# Reading a Two-Helix Binder Against a PH Domain-Containing Protein

The target is a PH domain-containing protein from Desulfurococcaceae, and the sequence shown may be just one domain of it.

Target sequence: MSSDVEVRKRWVERMVRSAKKYHKICPYFDKKTLNCFIKQMKSSKIVKCDRDGKFDGCPIFNQYLEERFEWYKSTNNPLPMDFRDLTSVF

The binder is a minibinder of 73 residues, built around two helices.

Starting binder sequence: QKKSEEEQLEEELIQLRKRLQKLIDQLEENGAGGDDDAGKDQYEFLLRMIRRIQKRAERVEKRLYEAYELRRN

Modelled complex:
């Protein structure tokens, strides 16, 4: 149903806004190696970030959040309302 | 049917352990790091990710044991 897609989009936007309150550089960017943790977790390939740690507008960061939304929905867990409450490696 | 905090923590711990195992498998598949700078960076990157997941899992385990102890009373 289209309402589920809209709810996901609004939630992802909320998570990005709250992440910007706490992080200037992408929290999944490794400053020492310049690698992207999300790409490694998804593909088992160690790949450098191509945005210098800029997560605003990053399709990889947004897709990760969409996948976390689907995980909360499929596991019947409450959606967090703040990025710091996201169940993640950080 | 909203899940309890204990159920949420148990599910988070399962996911953290799965992620941890995948990273450990990747470390073992790639060896103990290469003999060049790129291989060493790759090894240390994976190790940093493993350490972060281990610390999160330890925190979740502590909270879970505390929740169990409160329920016993």
């Amino acid at each position: 149903m289209s309402s589920d897609v809209e709810v996901r989009k609004r939630w992802v936007e909320r998570m990005v806004r709250s992440a910007k309150k706490y992080h200037k550089i992408c929290p999944y960017f490794d400053k020492k190696t310049l690698n992207c943790f999300i790409k490694q977790m998804k593909s088992s390939k160690i790949v450098k970030c191509d945005r210098d740690g800029k997560f605003d507008g990053c399709p990889i960061f947004n897709q990760y959040l969409e996948e976390r939304f689907e995980w909360y929905k499929s596991t019947n867990n409450p959606l967090p309302m703040d990025f710091r409450d996201l169940t993640s490696v950080f | 049917q909203k899940k309890s905090e204990e159920e949420q923590l148990e599910e988070e711990l399962i996911q953290l352990r799965k992620r941890l195992q995948k990273l450990i498998d990747q470390l073992e598949e790639n060896g103990a790091g290469g003999d060049d700078d790129a291989g060493k960076d790759q090894y240390e990157f994976l190790l940093r990710m493993i350490r972060r997941i281990q610390k999160r899992a330890e925190r979740v385990e502590k909270r879970l044991y505390e929740a169990y102890e409160l329920r016993r009373n």

The site on the target combines helix and loop surfaces. Phe37, Gln40 and Met41 lie on helices, as do Arg68, Trp71 and Thr75. Loops supply Asp30, Lys32 and Thr33, the stretch from Asn76 to Pro78, and the stretch from Thr87 to Phe90. The surface is therefore mostly greasy and polar, with a few charges.

In the starting model, binder helix 1 runs from the target's Asn76 to Pro78 loop toward Gln40 and Ser44. Binder helix 2 covers Thr33, Phe37 and Ile46, then reaches Phe90. Everything here is computed, not measured: the structures are models, and each effect comes from comparing how a structure prediction model scores the interfaces.

## 1. E11K

What happens when Glu11, in the first half of binder helix 1, becomes a lysine? The mutant is less likely to bind than the working design, by the model, so Glu11 stays. In the working design, Glu11 hydrogen-bonds to the target's Asn77. With Lys11, the model no longer settles on a placement for the binder. The reversed charge is a likely reason, since both side chains are long and polar.

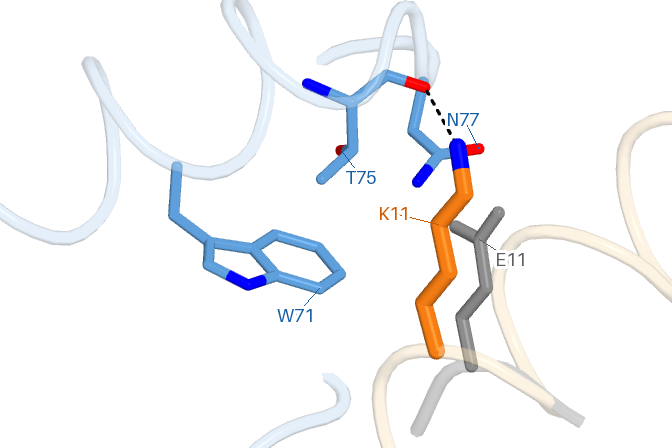
E11K on the binder, with the old side chain in gray, the new one in orange and the target's Trp71, Thr75 and Asn77 in blue. Throughout, dashed lines are the polar contacts of just the one model drawn; the text goes by what most predictions agree on, which may be fewer bonds.

## 2. L16Y, F45W, R56H

Can three substitutions be made at once, L16Y in the middle of helix 1 with F45W and R56H on helix 2? Together they are predicted to impair binding, and the working design is unchanged. Phe45 is the largest contact of the three, lying against the target's Asp30, Thr33, Asn35, Phe37, Gln40 and Ile46. Leu16 and Arg56 only graze Ser88. The mutant has no trustworthy docked arrangement. Tryptophan's extra bulk may fit poorly where Phe45 sat, but the trial cannot separate the three changes.

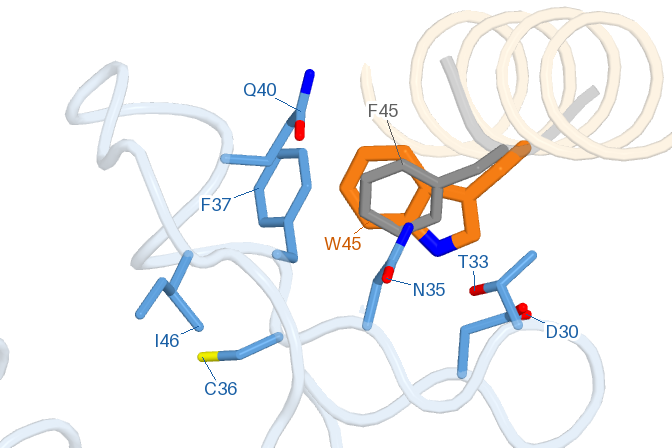
F45W on the binder, with the target's Asp30, Thr33, Asn35, Cys36, Phe37, Gln40 and Ile46.

## 3. K2G

How much does the side chain of Lys2, at the start of helix 1, matter? Removing it is predicted to be harmless: the mutant roughly ties with the working design, which is kept. Lys2 rests against the target's Pro78, while Gly2 has only a slight contact with Asn76. A single contact at the end of a helix is probably easy to give up.

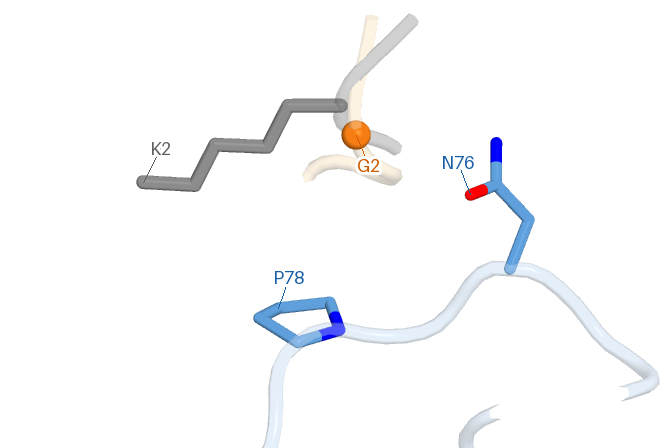
K2G on the binder, with the target's Asn76 and Pro78.

## 4. K3H, Q26Y, R48D

What if K3H near the start of helix 1, Q26Y near its far end and R48D on helix 2 are combined? The triple mutant comes out behind in the prediction, and none of the three is carried forward. In the working design, Lys3 hydrogen-bonds to the backbone of the target's Thr75. Gln26 hydrogen-bonds to Gln40 and to the backbone of Ser44, and Arg48 forms a salt bridge with Asp30. The model loses its hold on the mutant's position. Asp48 would bring a negative charge toward the negative Asp30, a plausible problem, though the other two changes may share the blame.

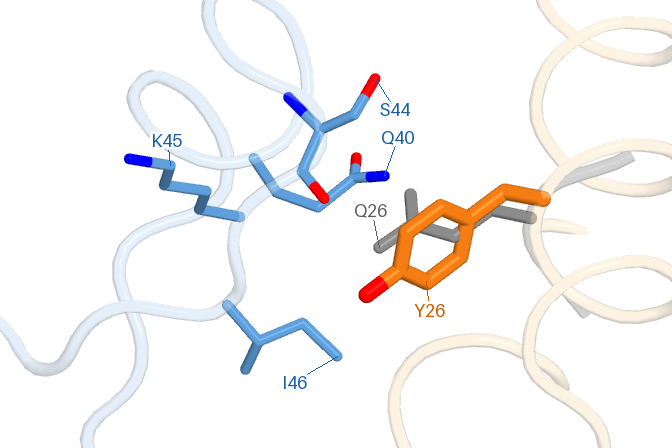
Q26Y on the binder, with the variant laid onto the earlier design's pose and the target's Gln40, Ser44, Lys45 and Ile46 shown.

## 5. L23F

Does a larger, aromatic side chain help at Leu23, in the second half of helix 1? It makes no real difference in the prediction, so Leu23 remains in the working design. Leu23 only grazes the target's Gln40, whereas Phe23 packs against Met41. Elsewhere, the binder loses Gln1's backbone hydrogen bond to Asn76, Gln26's hydrogen bond to the backbone of Ser44, and Gln42's packing on Ile46. The new greasy contact may simply be offset by these losses.

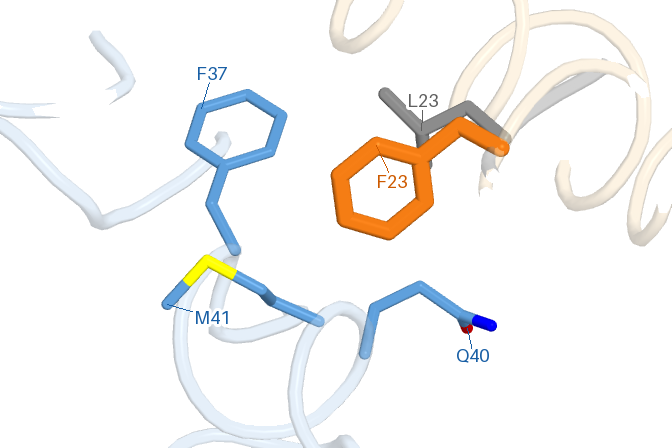
L23F on the binder, with the target's Phe37, Gln40 and Met41.

## 6. K3D, Q26E, F45L

What follows from K3D and Q26E on helix 1 combined with F45L on helix 2? This mutant is predicted to bind far more weakly, and the working design stands. The exchange puts at risk Lys3's bond to the target's Thr75 backbone, Gln26's bonds to Gln40 and Ser44, and Phe45's broad packing from Asp30 to Ile46. No reliable pose survives. Leucine is smaller than phenylalanine and not aromatic, so it may fill that patch poorly, but two new negative charges arrive with it and the effects cannot be untangled.

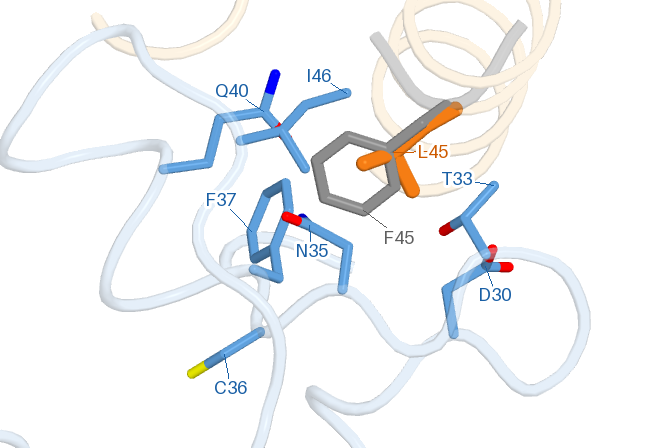
F45L on the binder, with the target's Asp30, Thr33, Asn35, Cys36, Phe37, Gln40 and Ile46.

## 7. D41Y

Would a tyrosine serve in place of Asp41, at the beginning of helix 2? By the model, the mutant is much less likely to bind, and Asp41 is retained. Asp41 packs against the target's Thr33, its only listed contact, and with Tyr41 the predicted placement becomes unreliable. The substitution changes both size and charge, but one modest contact does not explain so large a drop.

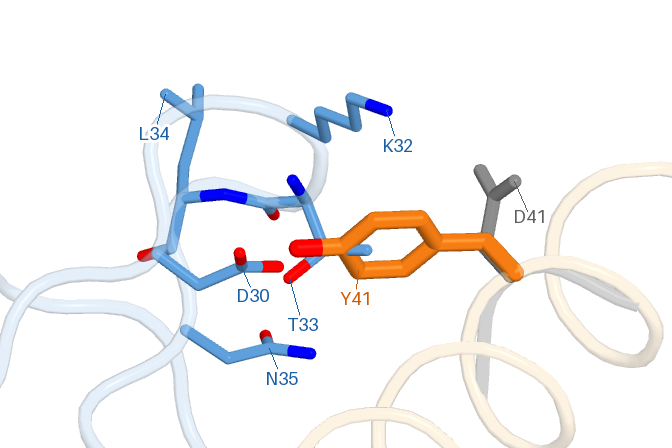
D41Y on the binder, with the variant laid onto the earlier design's pose and the target's Asp30, Lys32, Thr33, Leu34 and Asn35 shown.

## 8. K3S

What if Lys3, near the start of helix 1, is shortened to serine and nothing else is altered? The substitution is predicted to be harmless, level with the working design, which does not change. Lys3's hydrogen bond to the backbone of the target's Thr75 disappears, and Ser3 has no lasting contact of its own. Gln1's backbone hydrogen bond to Asn76 goes too. These polar contacts at the helix end probably contribute little to the prediction.

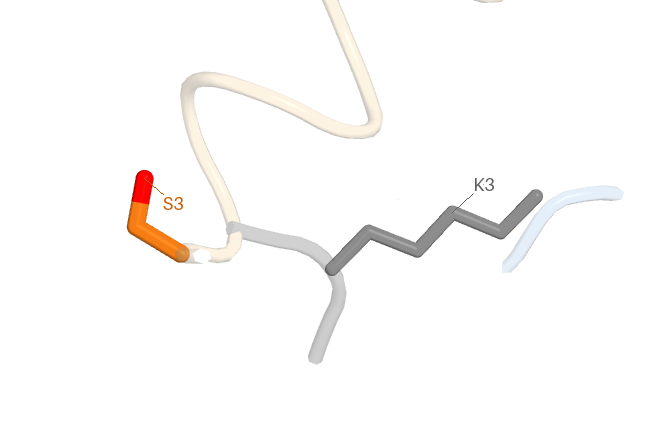
K3S on the binder, with the old binder laid onto the new pose and no target residue close enough to be drawn.

## 9. Q8Y

Can tyrosine make better use of position 8, in the first half of helix 1? The prediction shows no clear change, and Gln8 is kept. Gln8 packs on the target's Asn77 and Pro78. Tyr8 instead packs on Trp71 and Asn77 and hydrogen-bonds to Thr87. On helix 2, Met49 gains packing on Met41 and Arg56 gains packing on Phe90. Against that, Gln1 loses its backbone bond to Asn76 and Leu46 its packing on Gln40. Gains and losses may roughly cancel.

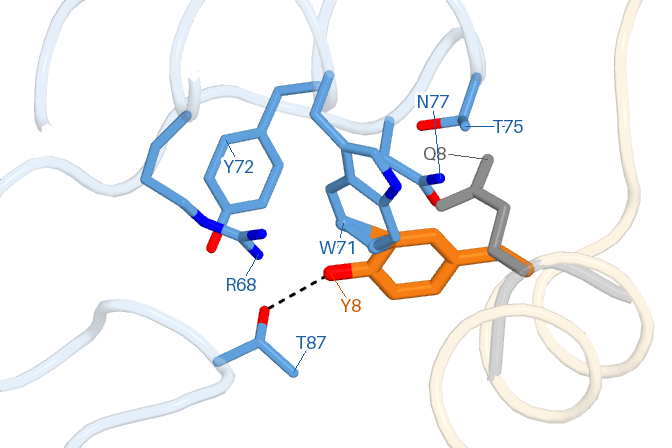
Q8Y on the binder, with the old binder laid onto the new pose and the target's Arg68, Trp71, Tyr72, Thr75, Asn77 and Thr87 shown.

## 10. M49L

How does leucine compare with methionine at position 49, in the middle of helix 2? The mutant comes out ahead in the prediction, and M49L joins the working design. Met49 packs on the target's Phe37 and Phe90, and Leu49 keeps both while adding Gln40 and Met41. Nearby, Ile53 gains packing on Met41, and Arg56 gains a hydrogen bond to the backbone of Leu86. Leu46 loses its packing on Ile46. Leucine stays nonpolar, which likely suits this greasy patch.

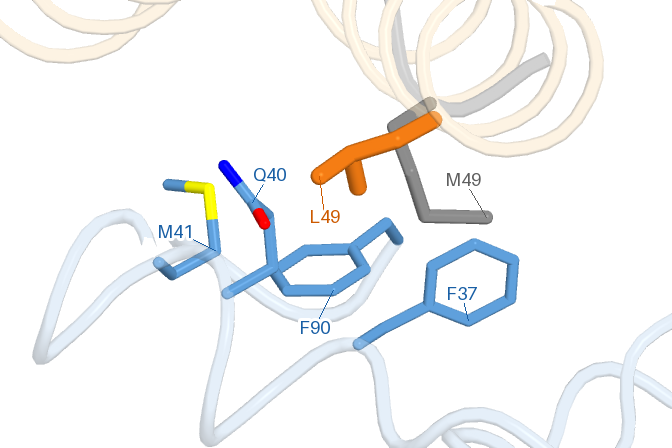
M49L on the binder, with the target's Phe37, Gln40, Met41 and Phe90.

## 11. R48Q

Is a polar but uncharged side chain enough at position 48 on helix 2? Glutamine is predicted to be harmful here, and Arg48 stays. Arg48 forms a salt bridge with the target's Asp30 and packs on Lys32. Gln48 cannot form that salt bridge, and the model finds no dependable pose for the mutant. The lost positive charge is the likely reason.

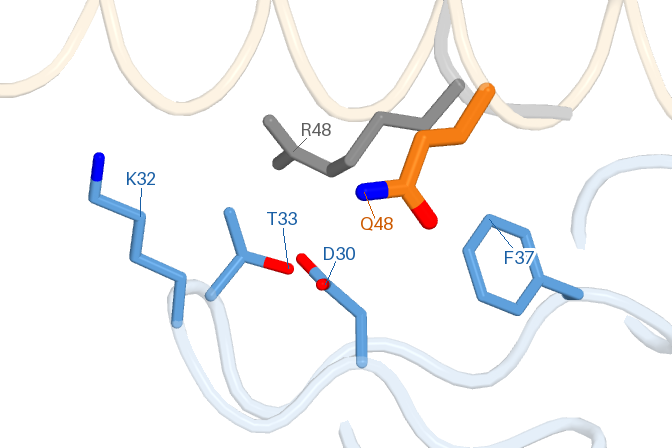
R48Q on the binder, with the target's Asp30, Lys32, Thr33 and Phe37.

## 12. S4R, L9W, K55A

What do S4R and L9W on helix 1 do together with K55A on helix 2? The trio is predicted to improve binding, and all three substitutions enter the working design. The direct contacts say little about why. None of the old side chains touches the target steadily, and of the new ones only Trp9 comes near it, brushing Thr87. Elsewhere, Asp41 regains packing on Thr33, and Arg19 no longer sits close to the like-charged Arg68. Easing that repulsion may help, but no single substitution can claim the gain.

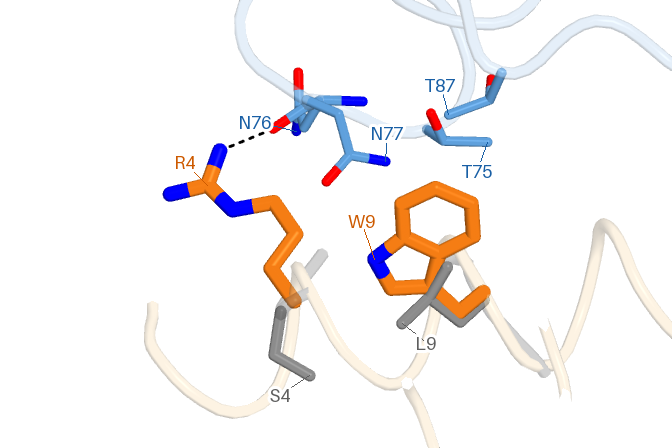
S4R and L9W on the binder, with the old binder laid onto the new pose and the target's Thr75, Asn76, Asn77 and Thr87 shown.

## 13. Q8G

What if position 8 on helix 1 has no side chain at all? The mutant is predicted to bind far more tightly, and Q8G is carried forward. Gln8 packs on the target's Asn77, while Gly8 only brushes Trp71 and Thr75. The gains come from its neighbors: Arg4 now packs on Thr75, and Glu5 on Asn76 and Asn77. A smaller residue may let this part of the helix settle closer, although the bulkier tyrosine did no harm in an earlier version of the design.

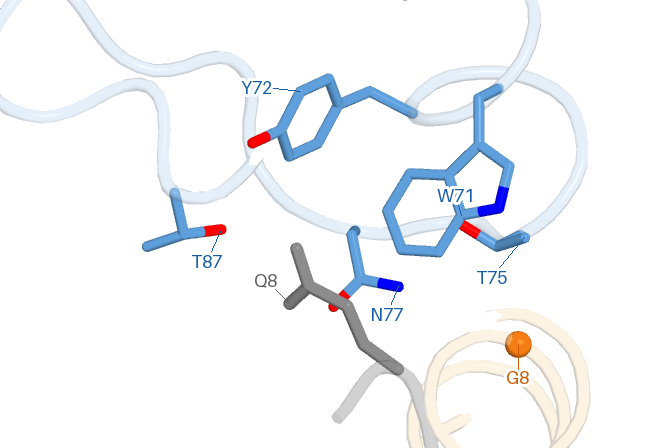
Q8G on the binder, with the target's Trp71, Tyr72, Thr75, Asn77 and Thr87.

## 14. R4N, R52F, R59S

Can three arginines be replaced together, by R4N on helix 1 and R52F and R59S on helix 2? The mutant is predicted to bind far more weakly, so all three arginines stay. Arg4 hydrogen-bonds to the backbone of the target's Ser74, Arg52 to the backbones of Pro27 and Phe90, and Arg59 to that of Val89. All of these bonds vanish. Phe52 packs on Tyr28 and Val89 instead, and Arg19 picks up new contacts with Phe90, yet this does not make up the difference. The lost hydrogen bonds are a reasonable explanation, shared among three changes.

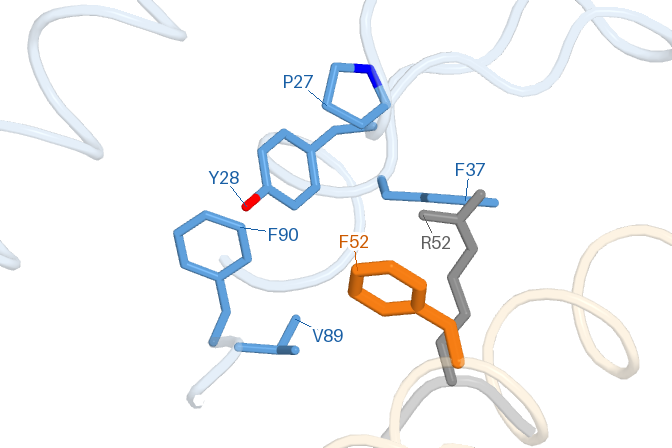
R52F on the binder, with the target's Pro27, Tyr28, Phe37, Val89 and Phe90.

## 15. N30R, F45N, L49Y

What happens with N30R at the end of helix 1 and F45N and L49Y on helix 2? By the model, this mutant is far less likely to bind, and the working design is untouched. Asn30 has no steady contact to lose. Phe45 and Leu49, however, both lie against the target's Phe37 and Gln40, with Phe45 reaching on to Ile46 and Leu49 to Phe90. The complex no longer has a confident arrangement. Polar asparagine is probably a poor stand-in for phenylalanine here, though the trial does not isolate it.

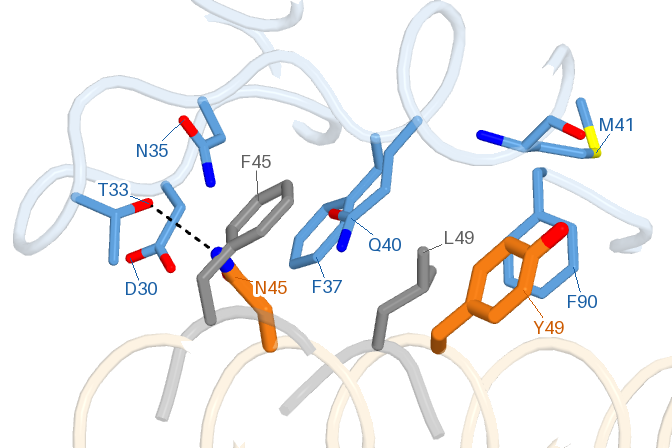
F45N and L49Y on the binder, with the target's Asp30, Thr33, Asn35, Phe37, Gln40, Met41 and Phe90.

## 16. E5Q, Q42A, R56A

And if E5Q on helix 1 is joined by Q42A and R56A on helix 2? The mutant is more likely to bind, by the model, and all three substitutions are adopted. Residue 5 keeps its backbone pairing with the target's Thr75, and the Gln5 side chain adds a hydrogen bond to the backbone of Asn76. Ala42 nearly gives up Ile46. Arg56 sits near the like-charged Arg68, whereas Ala56 packs on Val89 and Phe90. Val60 also gains packing on Ser88, and Arg63 a hydrogen bond to Thr87. Removing the repulsion at position 56 may contribute, but the credit is shared.

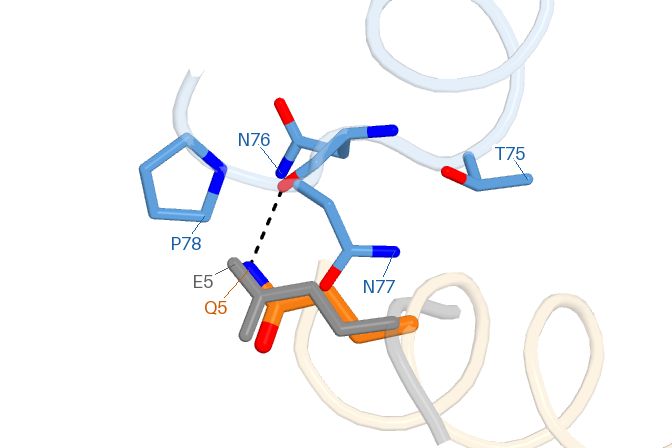
E5Q on the binder, with the target's Thr75, Asn76, Asn77 and Pro78.

## 17. Q1S, K18Q, D41S

Do Q1S at the binder's first residue, K18Q on helix 1 and D41S at the start of helix 2 make a useful set? They are predicted to be very harmful together, and none is kept. Gln1 barely reaches the target's Asn76, Lys18 has no steady contact, and Asp41 packs on Thr33. The mutant's pose is no longer reliable. Such small contacts do not account for a drop this large.

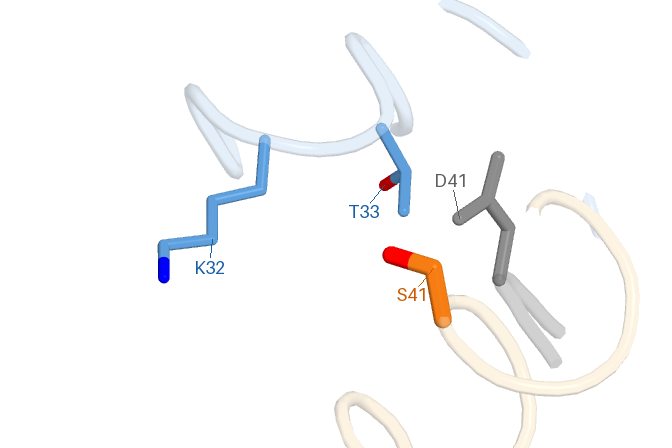
D41S on the binder, with the variant laid onto the earlier design's pose and the target's Lys32 and Thr33 shown.

## What this target wants from a binder

The best design overall is the one that emerges from trial 16. It carries S4R, E5Q, Q8G, L9W, Q42A, M49L, K55A and R56A, and is predicted to bind far more tightly than the starting design.

Final binder sequence: QKKRQEEGWEEELIQLRKRLQKLIDQLEENGAGGDDDAGKDAYEFLLRLIRRIQAAAERVEKRLYEAYELRRN

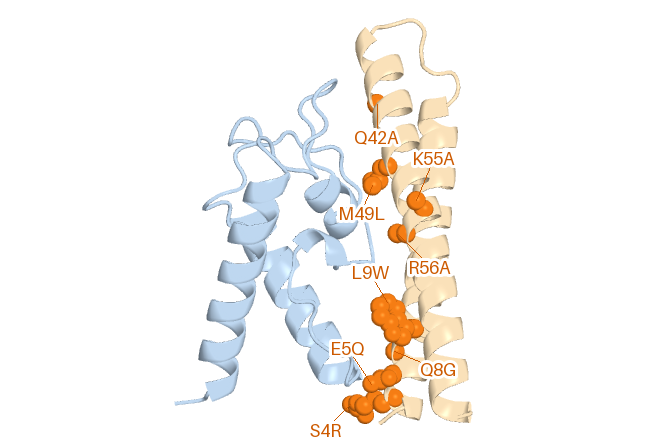
The whole final complex, with the target in pale blue, the binder in pale orange and the side chains that differ from the start as orange spheres.

The predictions favor a greasy center on binder helix 2. Phe45 covers the target's surface from Asp30 to Ile46, and every mutant that replaces it fares worse, though always alongside other changes. Position 49 favors leucine over methionine against Phe37, Gln40 and Met41. Tyrosine there appears only in a mutant that does much worse, again in company.

Around that center, charge matters. Position 48 favors arginine, which pairs with the target's Asp30; the uncharged glutamine, tested alone, is worse. Arg52 and Arg59 hydrogen-bond to the target's loop backbones, and losing them along with Arg4 is costly. Near the target's Arg68, extra positive charge looks unwise: the small alanine at position 56 belongs to a trio that helps. Glu12, never varied, forms a salt bridge with Arg68 in the final model.

On helix 1, glycine is strongly favored at position 8, next to Gln5 and Arg4, which meet the target from Thr75 to Asn77. Lysine at position 11 is best avoided. Positions 2, 3 and 23 each tolerate the one substitution tested there alone, so they seem to offer freedom rather than gain.

Asp41 calls for caution. Tyrosine alone is very harmful in the prediction, and serine appears in another mutant that falls far behind, yet the contacts do not show why. Keeping the aspartate is the choice the predictions favor. Whether any of these designs truly binds remains unknown.